# Reshaping a nanobody against an Hpt domain protein

The target is the Hpt domain-containing protein from Aureimonas ureilytica.

Target sequence: MKMSSCSQDLPVFDRTILLTNCGGDETLVGEIEGLLLAQLSVARRSLREVAPDERMGIAHALKGTARSCGALRLGDLAARLEGEPEAEENVASVTEAILSLEETLRADLACVTGAG

Starting nanobody, numbered sequentially along the chain: QVQLQESGGGLVQAGGSLRLSCAASGRTSDIETVGWFRQAPGKEREFVAAISWSEGGTYDADSVKGRFAISRDNAKNTVYLQMNSLKPEDTAVYYCAALVRVSLGGRDEARIYWGQGTQVTVSS

Predicted complex (target, then binder):
């Protein structure tokens, strides 16, 4: 069957969602981005090490945080992993989405500093 | 909800070291990440370092890499910032902050809770 195109259509990072949730405060956006980077690095490493039933908890947390911060692709892939935690393809997809988000957040943080 | 109290600031000569503490209380099970930020007079608050509350992974700002190290003590609900090789440019009020995931009306939200700040002054 076809690979779902819904996740591929979602942005890695919709900065507008995060900025809106921060009340338009650019400084607060950068603060959340920095804190999120630590959470993402741990989640990526943990997914490699834990059993499938522990993946559900990690996926649930990632789904909520990602959607709150505008990381809609990761949020959707995390929801898929939560629903099918034994599927290794879902672990790989979430891991790749985390790496893409980390790269995007690091670039956004550098851009915010450079734009100042 | 979550309360944070910083301590350990003070006056130190350039090249010296300080260790800051951030003690968390309240609904600490909801904390995802704790981090340190700093703000010098007349400047914007800037990110310094963060640590995952439960798992211990870290992320440091480029300006402090190799000089500052963030860590935590699970038994004390406390996060530390070890600051070495201090420079006058590190002079600032240091704040700890917690990123907390909150479920409201079936939606998850991320919120930041802040401590009161602790002054670090690095003399030439």
């Amino acid at each position: 069957m076809k690979m779902s195109s819904c996740s591929q259509d979602l942005p890695v990072f919709d900065r507008t969602i995060l900025l809106t949730n921060c009340g338009g405060d650019e400084t607060l956006v950068g603060e959340i981005e920095g804190l999120l980077l630590a959470q993402l690095s741990v989640a990526r490493r943990s997914l490699r090490e834990v059993a499938p039933d522990e993946r559900m908890g990690i996926a649930h947390a990632l789904k909520g945080t990602a959607r709150s911060c505008g990381a809609l692709r990761l949020g959707d892939l995390a929801a898929r992993l939560e629903g099918e935690p034994e599927a290794e393809e879902n672990v790989a997809s979430v891991t790749e989405a985390i790496l893409s988000l980390e790269e995007t957040l690091r670039a956004d943080l550098a851009c915010v500093t450079g734009a100042g | 909800q979550v309360q944070l109290q910083e301590s350990g600031g003070g006056l130190v000569q350039a090249g010296g070291s300080l260790r800051l503490s951030c003690a968390a209380s309240g609904r600490t099970s909801d904390i995802e990440t704790v981090g340190w930020f700093r703000q010098a007079p007349g400047k914007e608050r800037e990110f310094v370092a963060a640590i995952s509350w439960s798992e211990g992974g870290t992320y440091d700002a480029d300006s402090v890499k190799g000089r500052f190290a963030i860590s935590r003590d699970n038994a004390k609900n406390t996060v530390y910032l070890q600051m070495n090789s201090l420079k006058p440019e590190d002079t600032a009020v240091y704040y700890c902050a917690a990123l907390v995931r909150v479920s409201l009306g079936g939606r998850d939200e991320a919120r930041i809770y802040w401590g009161q700040g602790t002054q670090v002054t690095v003399s030439s």

Every structure and outcome here is a computed prediction, and none has been measured experimentally.

1. What does reversing a charge in CDR3 do? Arg101Asp replaces a binder arginine that rests against the target's Gly64. The substitution is predicted to be deleterious. The candidate has no reliable pose, so any explanation is tentative, but aspartate may be too short to reach the surface that arginine covers.

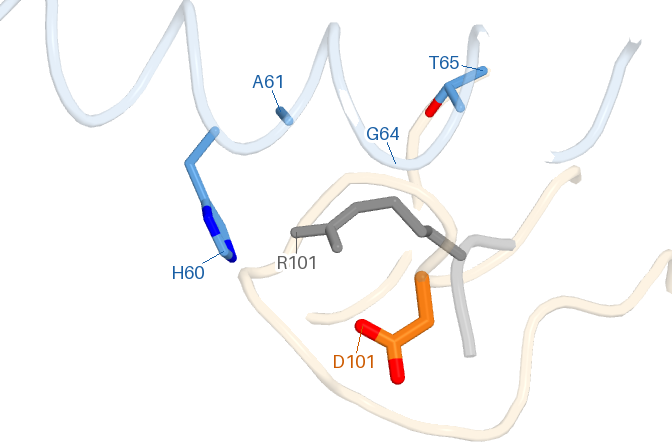
Arg101Asp overlaid on the parent's pose near target His60, Ala61, Gly64 and Thr65, with the old side chain gray, the new one orange and target residues blue. Only one of the repeated predictions is pictured each time, with dashes for its possible hydrogen bonds; some don't hold up in repeat predictions, and the text doesn't count them.

2. How does Ile112Val fare? The binder's Ile112, in CDR3, lies against target Leu28, Glu31, Ile32 and Leu35. Trimming it by one carbon is computed to be unfavorable. The complex cannot be modelled with confidence, and the contacts offer no explanation.

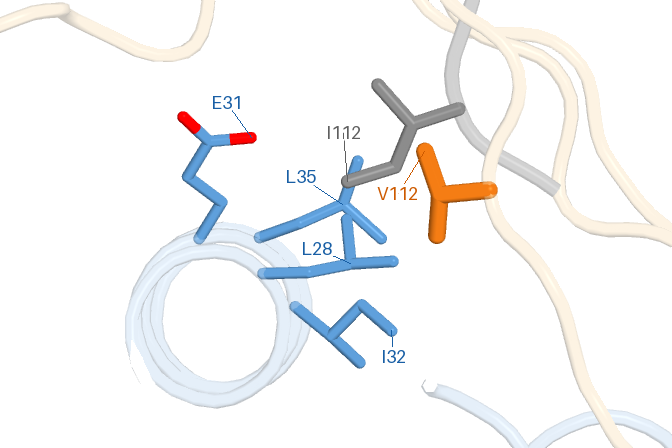
Ile112Val beside target Leu28, Glu31, Ile32 and Leu35.

3. What happens when a CDR2 ring becomes a small acid? Tyr59Asp removes a tyrosine that leans on target Leu37 and Ala38. This is predicted to be beneficial, and the candidate becomes the parent sequence. Asp59 hydrogen-bonds to target Ser41, forms a salt bridge with Arg45, and packs against both and Val42, while binder Thr33 gains contact with target Gln39. A carboxylate probably suits the neighboring hydroxyl and positive charge better than a ring does.

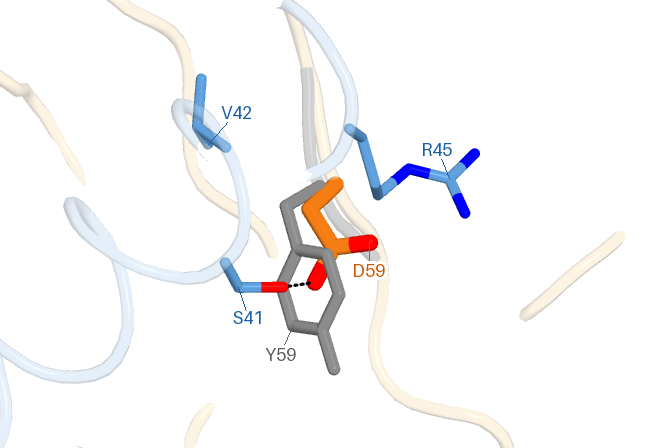
Tyr59Asp with target Ser41, Val42 and Arg45, the earlier binder overlaid on the new pose.

4. Can CDR1 take a hydrophobic residue through Glu32Ile? The binder's Glu32 initially hydrogen-bonded to target Gln39, but in the current parent it only grazes Gln39, Ala61 and Thr65. The substitution is computed to be strongly unfavorable. No dependable pose emerges, though the result suggests that glutamate contributes more than its light contacts imply.

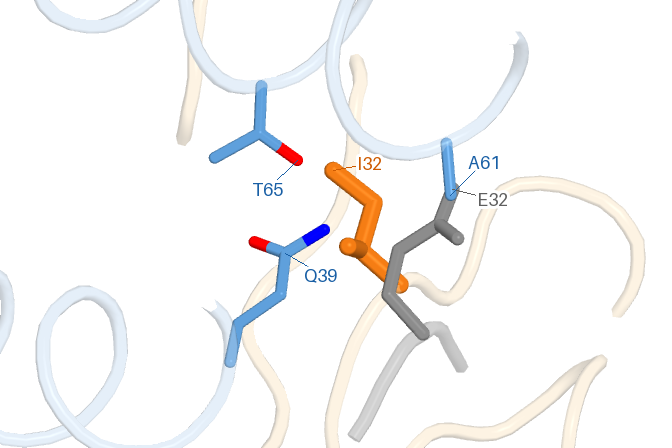
Glu32Ile near target Gln39, Ala61 and Thr65.

5. What about Thr58Pro? The binder's Thr58 sits next to Asp59 in CDR2 and just brushes target Val42 and Arg45. Proline here is predicted to be strongly deleterious, and the candidate's placement is uncertain. Proline restricts the backbone and lacks an amide hydrogen, so it may distort the segment that presents Asp59.

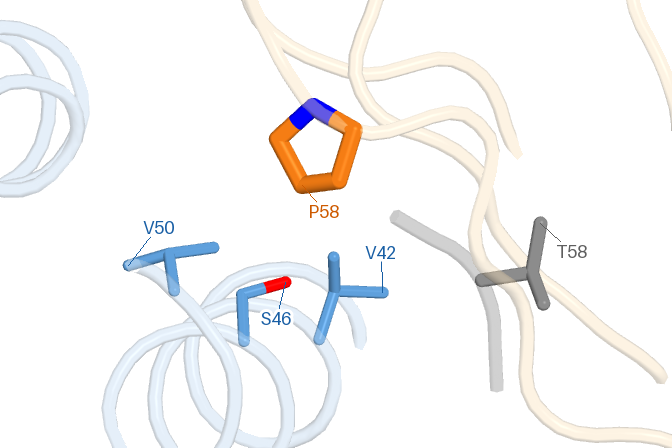
Thr58Pro overlaid on the parent's pose, with target Val42, Ser46 and Val50.

6. What does Ile112Val do with Asp59 in place? The binder's Ile112 still contacts target Leu28, Glu31, Ile32 and Leu35. The substitution is computed to be strongly favorable and joins the parent sequence. Val112 keeps only Ile32 and Leu35 as partners, but binder Ala97 and Trp114 now reach target Leu35 too. Perhaps the smaller side chain lets its neighbors close in once Asp59 holds CDR2. The same substitution was unfavorable alongside Tyr59, so its value depends on the background.

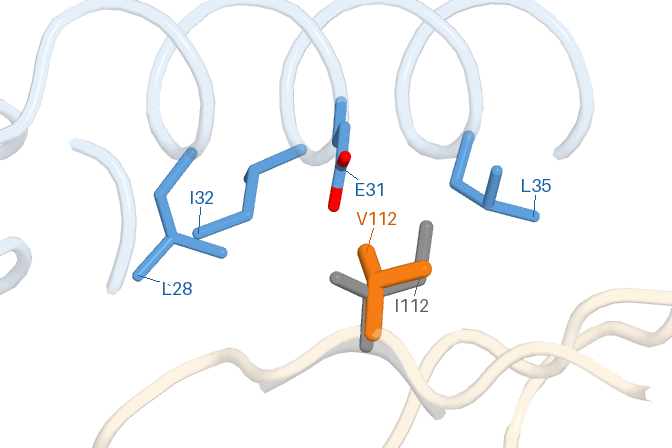
Ile112Val in the Asp59 background, with target Leu28, Glu31, Ile32 and Leu35.

7. Does an aromatic ring suit the spot opposite target Gly64? Arg101Tyr replaces the CDR3 arginine that packs there. The effect is predicted to be strongly deleterious. Tyrosine keeps the Gly64 contact, and binder Thr58 even gains a backbone hydrogen bond to target Arg45, so the contacts do not account for the loss. Since aspartate also fared poorly, arginine's positive charge or flexible reach may matter.

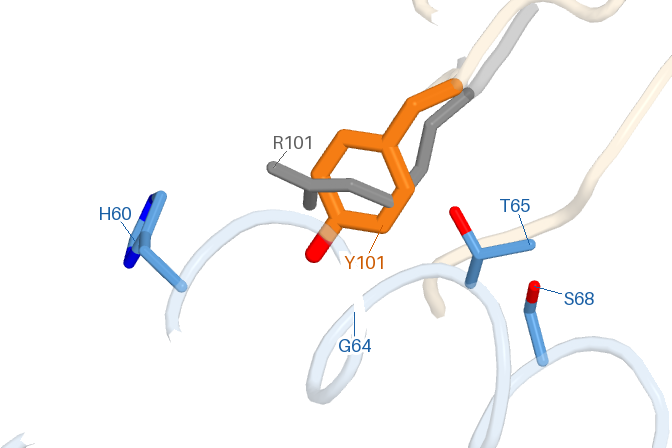
Arg101Tyr with target His60, Gly64, Thr65 and Ser68.

8. What follows from adding a side chain with Gly35His? The binder's Gly35, in CDR1, makes only glancing contact with the target's Leu35. Histidine is computed to be strongly unfavorable. The candidate finds no convincing pose, plausibly because the ring fills space that the target's leucine needs.

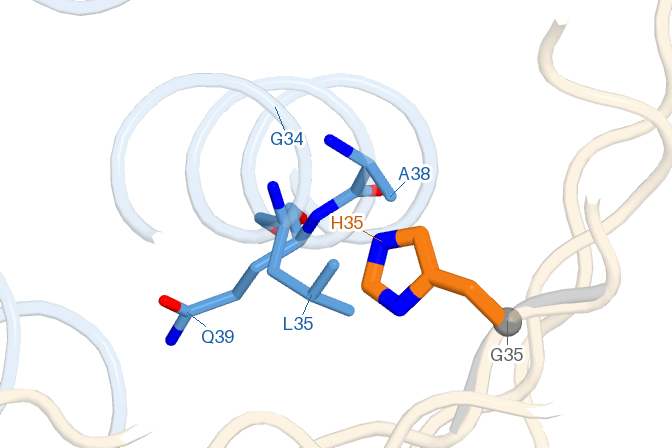
Gly35His overlaid on the parent's pose, with target Gly34, Leu35, Ala38 and Gln39.

9. Can a hydroxyl stand in for the CDR2 carboxylate? Asp59Thr replaces the binder residue that bonds to target Ser41 and Arg45 and touches Val42. The prediction is strongly deleterious, with no trustworthy pose. Threonine can hydrogen-bond but, like tyrosine, cannot form a salt bridge, which points to negative charge as the useful feature.

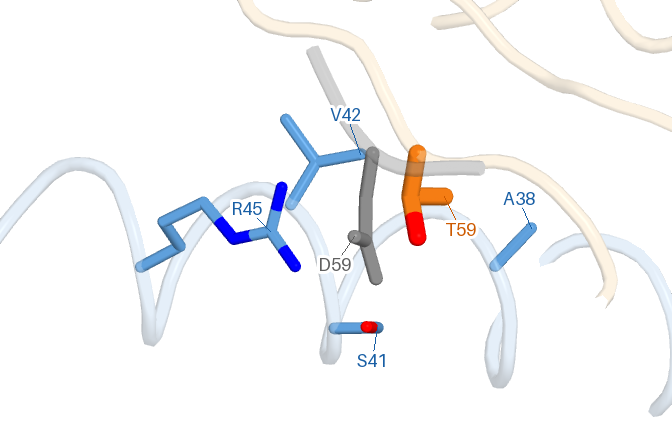
Asp59Thr with target Ala38, Ser41, Val42 and Arg45.

10. How does Glu32Leu compare with the parent? The binder's Glu32 skims target Gln39, Ala61 and Thr65. Leucine is computed to be strongly unfavorable. It settles against target Gly64 and Thr65, and the pose shifts. Binder Thr33 trades target Gln39 for Leu35, binder Glu55 leaves target Gly57, and binder Asp59 gains target Ala38 but loses its hydrogen bond to Ser41. The new packing seems to come at the expense of the arrangement elsewhere.

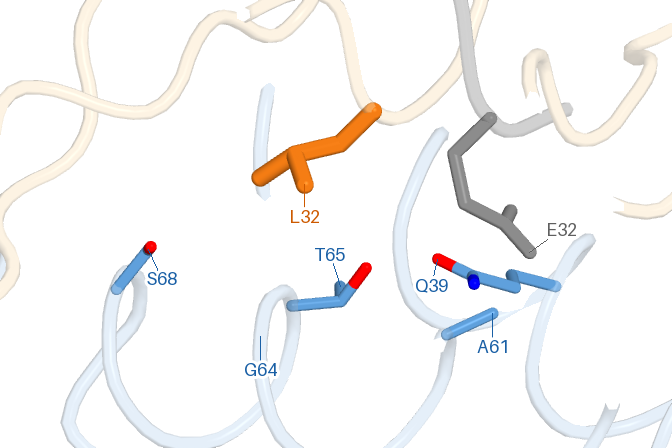
Glu32Leu with target Gln39, Ala61, Gly64, Thr65 and Ser68.

11. And what of a polar, uncharged residue there? Glu32Asn replaces the same binder glutamate, loosely touching target Gln39, Ala61 and Thr65. This is predicted to be strongly deleterious. Asn32 packs against Gln39 and hydrogen-bonds to it, but binder Asp59 loses target Val42 and binder Trp114 loses target Leu35. Isoleucine, leucine and asparagine are all shorter than glutamate and uncharged, so reach, charge or both may be needed.

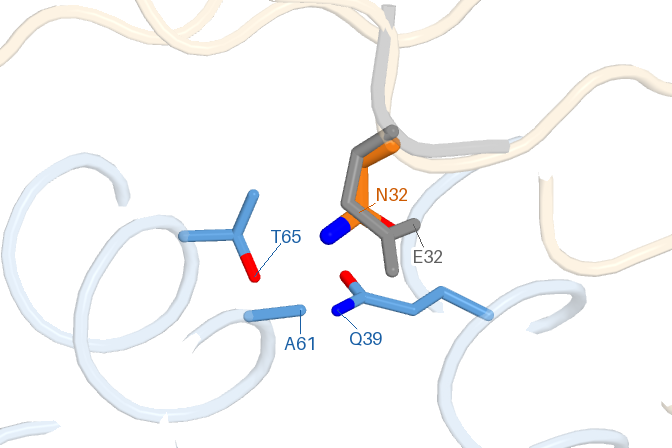
Glu32Asn with target Gln39, Ala61 and Thr65.

12. What does removing a CDR3 side chain do? Glu109Gly deletes a binder glutamate that makes only slight contact with target Ser68. The substitution is predicted to be neutral, and the parent sequence stays as it is. Gly109 grazes target Asn21 and Ser68. Binder Leu104 gains contact with Asn21, while binder Arg111 hydrogen-bonds to the Asn21 backbone and meets target Leu28. These gains may be offset by a more flexible loop, or may simply count for little.

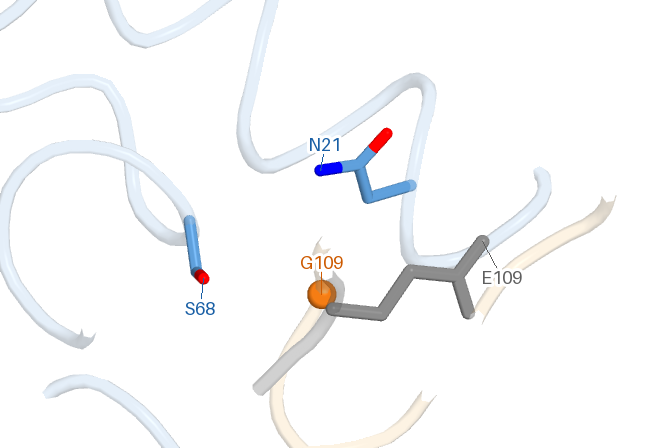
Glu109Gly with target Asn21 and Ser68.

13. What is the effect of Ala97His at the base of CDR3? The binder's Ala97 presses its methyl group against target Leu35. The substitution is computed to be strongly unfavorable, and the binder cannot be placed reliably. As at binder position 35, a bulky polar ring probably crowds the close packing around this leucine.

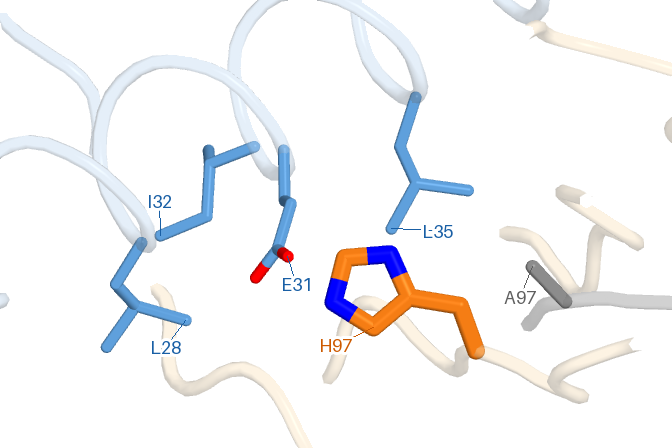
Ala97His overlaid on the target's Leu28, Glu31, Ile32 and Leu35 patch.

14. Does one small polar residue serve as well as another in CDR1? Thr33Asn replaces a binder threonine lying against target Gln39. Asparagine is predicted to be strongly deleterious and yields no credible pose. Threonine's methyl group and branched shape may fit this partly hydrophobic stretch of helix in a way an amide cannot.

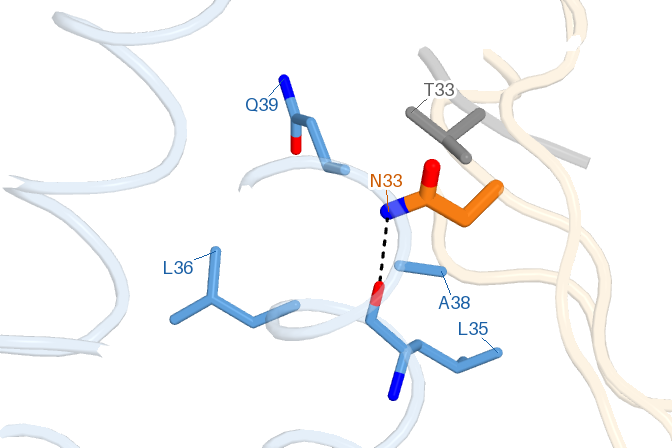
Thr33Asn with target Leu35, Leu36, Ala38 and Gln39.

15. What happens when a CDR3 alanine grows through Ala110Leu? The binder's Ala110 contacts only target Ile32. The substitution is computed to be favorable and is carried forward. Leu110 keeps Ile32, extends to target Thr65, Ser68 and Cys69, and makes a backbone hydrogen bond to Asn21. Binder Leu99 also picks up target Leu36. Leucine appears to fill a hollow between helices that alanine leaves mostly empty.

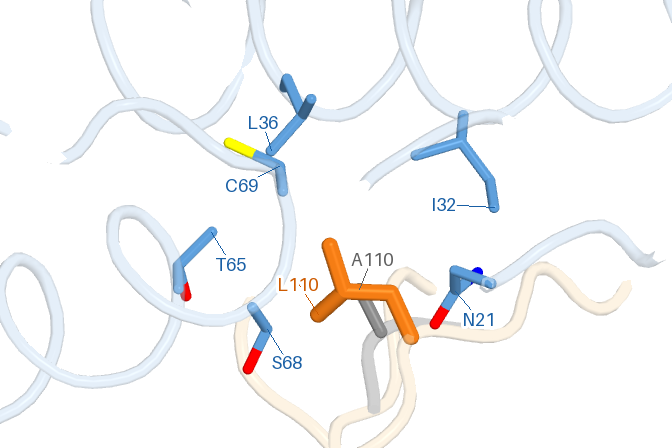
Ala110Leu with target Asn21, Ile32, Leu36, Thr65, Ser68 and Cys69.

16. How does a polar residue of similar size behave there? Leu110Asn replaces the binder leucine that touches target Ile32, Thr65, Ser68 and Cys69 and bonds through its backbone to Asn21. The outcome is predicted to be strongly deleterious. Asn110 offers just a hydrogen bond to Ser68, while binder Leu99 loses target Leu36 and binder Trp114 loses target Leu35. The site seems to reward hydrophobic bulk more than hydrogen bonding.

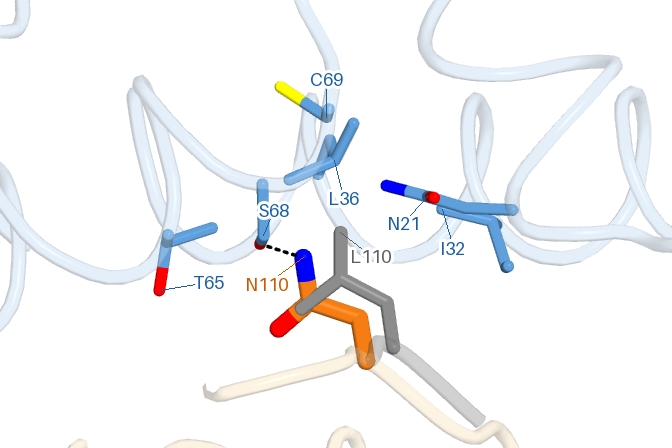
Leu110Asn with target Asn21, Ile32, Leu36, Thr65, Ser68 and Cys69.

17. What does a larger side chain do at the edge of CDR3? Asp108Tyr replaces a binder aspartate that only skirts target Ser68. It is computed to be unfavorable. Tyr108 merely brushes Asn21 and Ser68, binder Leu110 loses its backbone bond to Asn21, and binder Ala50 comes away from target Ala38. The ring may disturb the loop without finding a surface of its own.

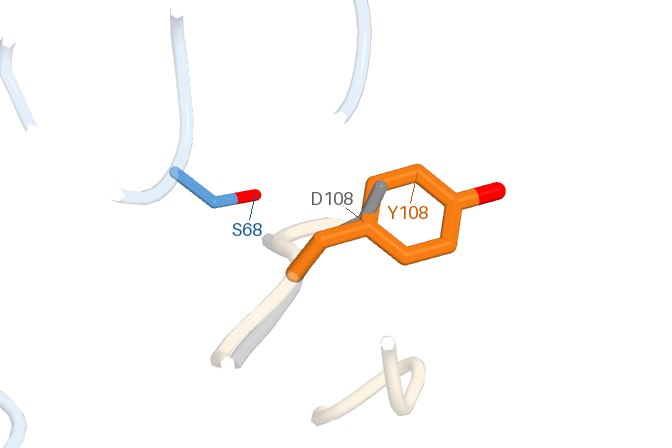
Asp108Tyr beside target Ser68.

18. Does the length of a CDR2 acid matter? Glu55Asp shortens a binder glutamate that rests on target Gly57 and Ile58. This is predicted to be neutral, so the parent sequence keeps Glu55. Asp55 has only faint contact with target Ser46 and Ile58, suggesting that the glutamate's packing contributes little.

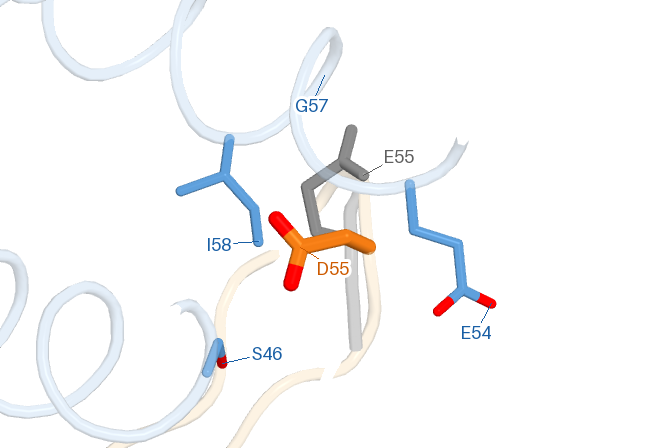
Glu55Asp with target Ser46, Glu54, Gly57 and Ile58.

19. What comes of Ser52Val? The binder's Ser52, in CDR2, lightly touches target Val42. Valine is computed to be strongly unfavorable. It packs against target Gln39 and Val42, binder Glu55 gains a hydrogen bond to target Ser46, and binder Leu99 and Val112 reach target Ile32 and Leu28, respectively. However, binder Thr33, Ala50 and Glu55 lose their respective contacts with target Gln39, Ala38 and Gly57. The branched side chain may wedge CDR1 and CDR2 out of position.

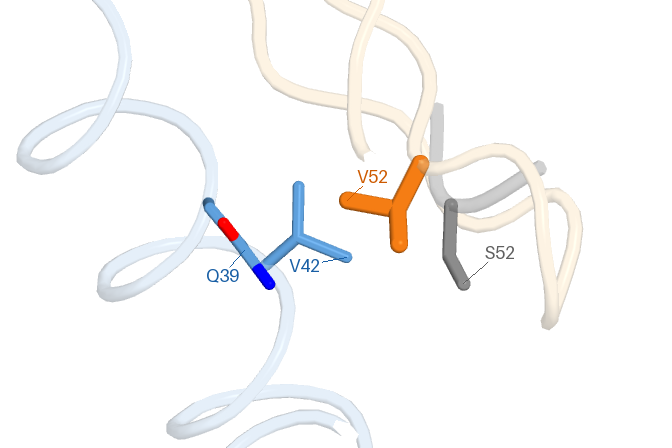
Ser52Val with target Gln39 and Val42.

The best design is candidate 15, which carries Tyr59Asp, Ile112Val and Ala110Leu. It is predicted to be far more favorable than the starting nanobody, and its interface is modelled with confidence.

Final sequence: QVQLQESGGGLVQAGGSLRLSCAASGRTSDIETVGWFRQAPGKEREFVAAISWSEGGTDDADSVKGRFAISRDNAKNTVYLQMNSLKPEDTAVYYCAALVRVSLGGRDELRVYWGQGTQVTVSS

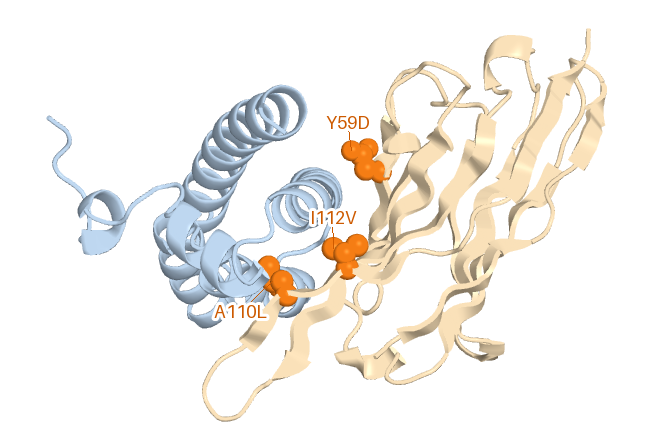
The final complex, with the target pale blue, the binder pale orange and the side chains that differ from the start as orange spheres.

What does this target want from a binder? The predictions favor close hydrophobic packing around target Leu35, supplied by binder Phe37, Ala97, Leu99, Val112 and Trp114, with Trp114 also hydrogen-bonding to target Glu31. Binder positions 35 and 97 do best left small, and valine is preferred at 112 when Asp59 is present. Position 110 calls for a hydrophobic side chain such as leucine, spanning target Ile32, Thr65, Ser68 and Cys69.

Further along the interface, binder Phe47 and Ala50 cover target Ala38, and a short acid at binder position 59 is favored opposite target Ser41 and Arg45. In the final model, Asp59 hydrogen-bonds to Ser41 and packs against Arg45, though no salt bridge is evident, and binder Lys65 brings a like charge near that arginine.

The predictions also favor keeping the binder's Glu32, Thr33, Ser52, Thr58, Arg101 and Asp108, while Glu55Asp and Glu109Gly make little difference. They argue against bulky rings beside target Leu35, an amide at binder position 110, proline at 58, and substitutions that gain a local contact while loosening the rest of the interface.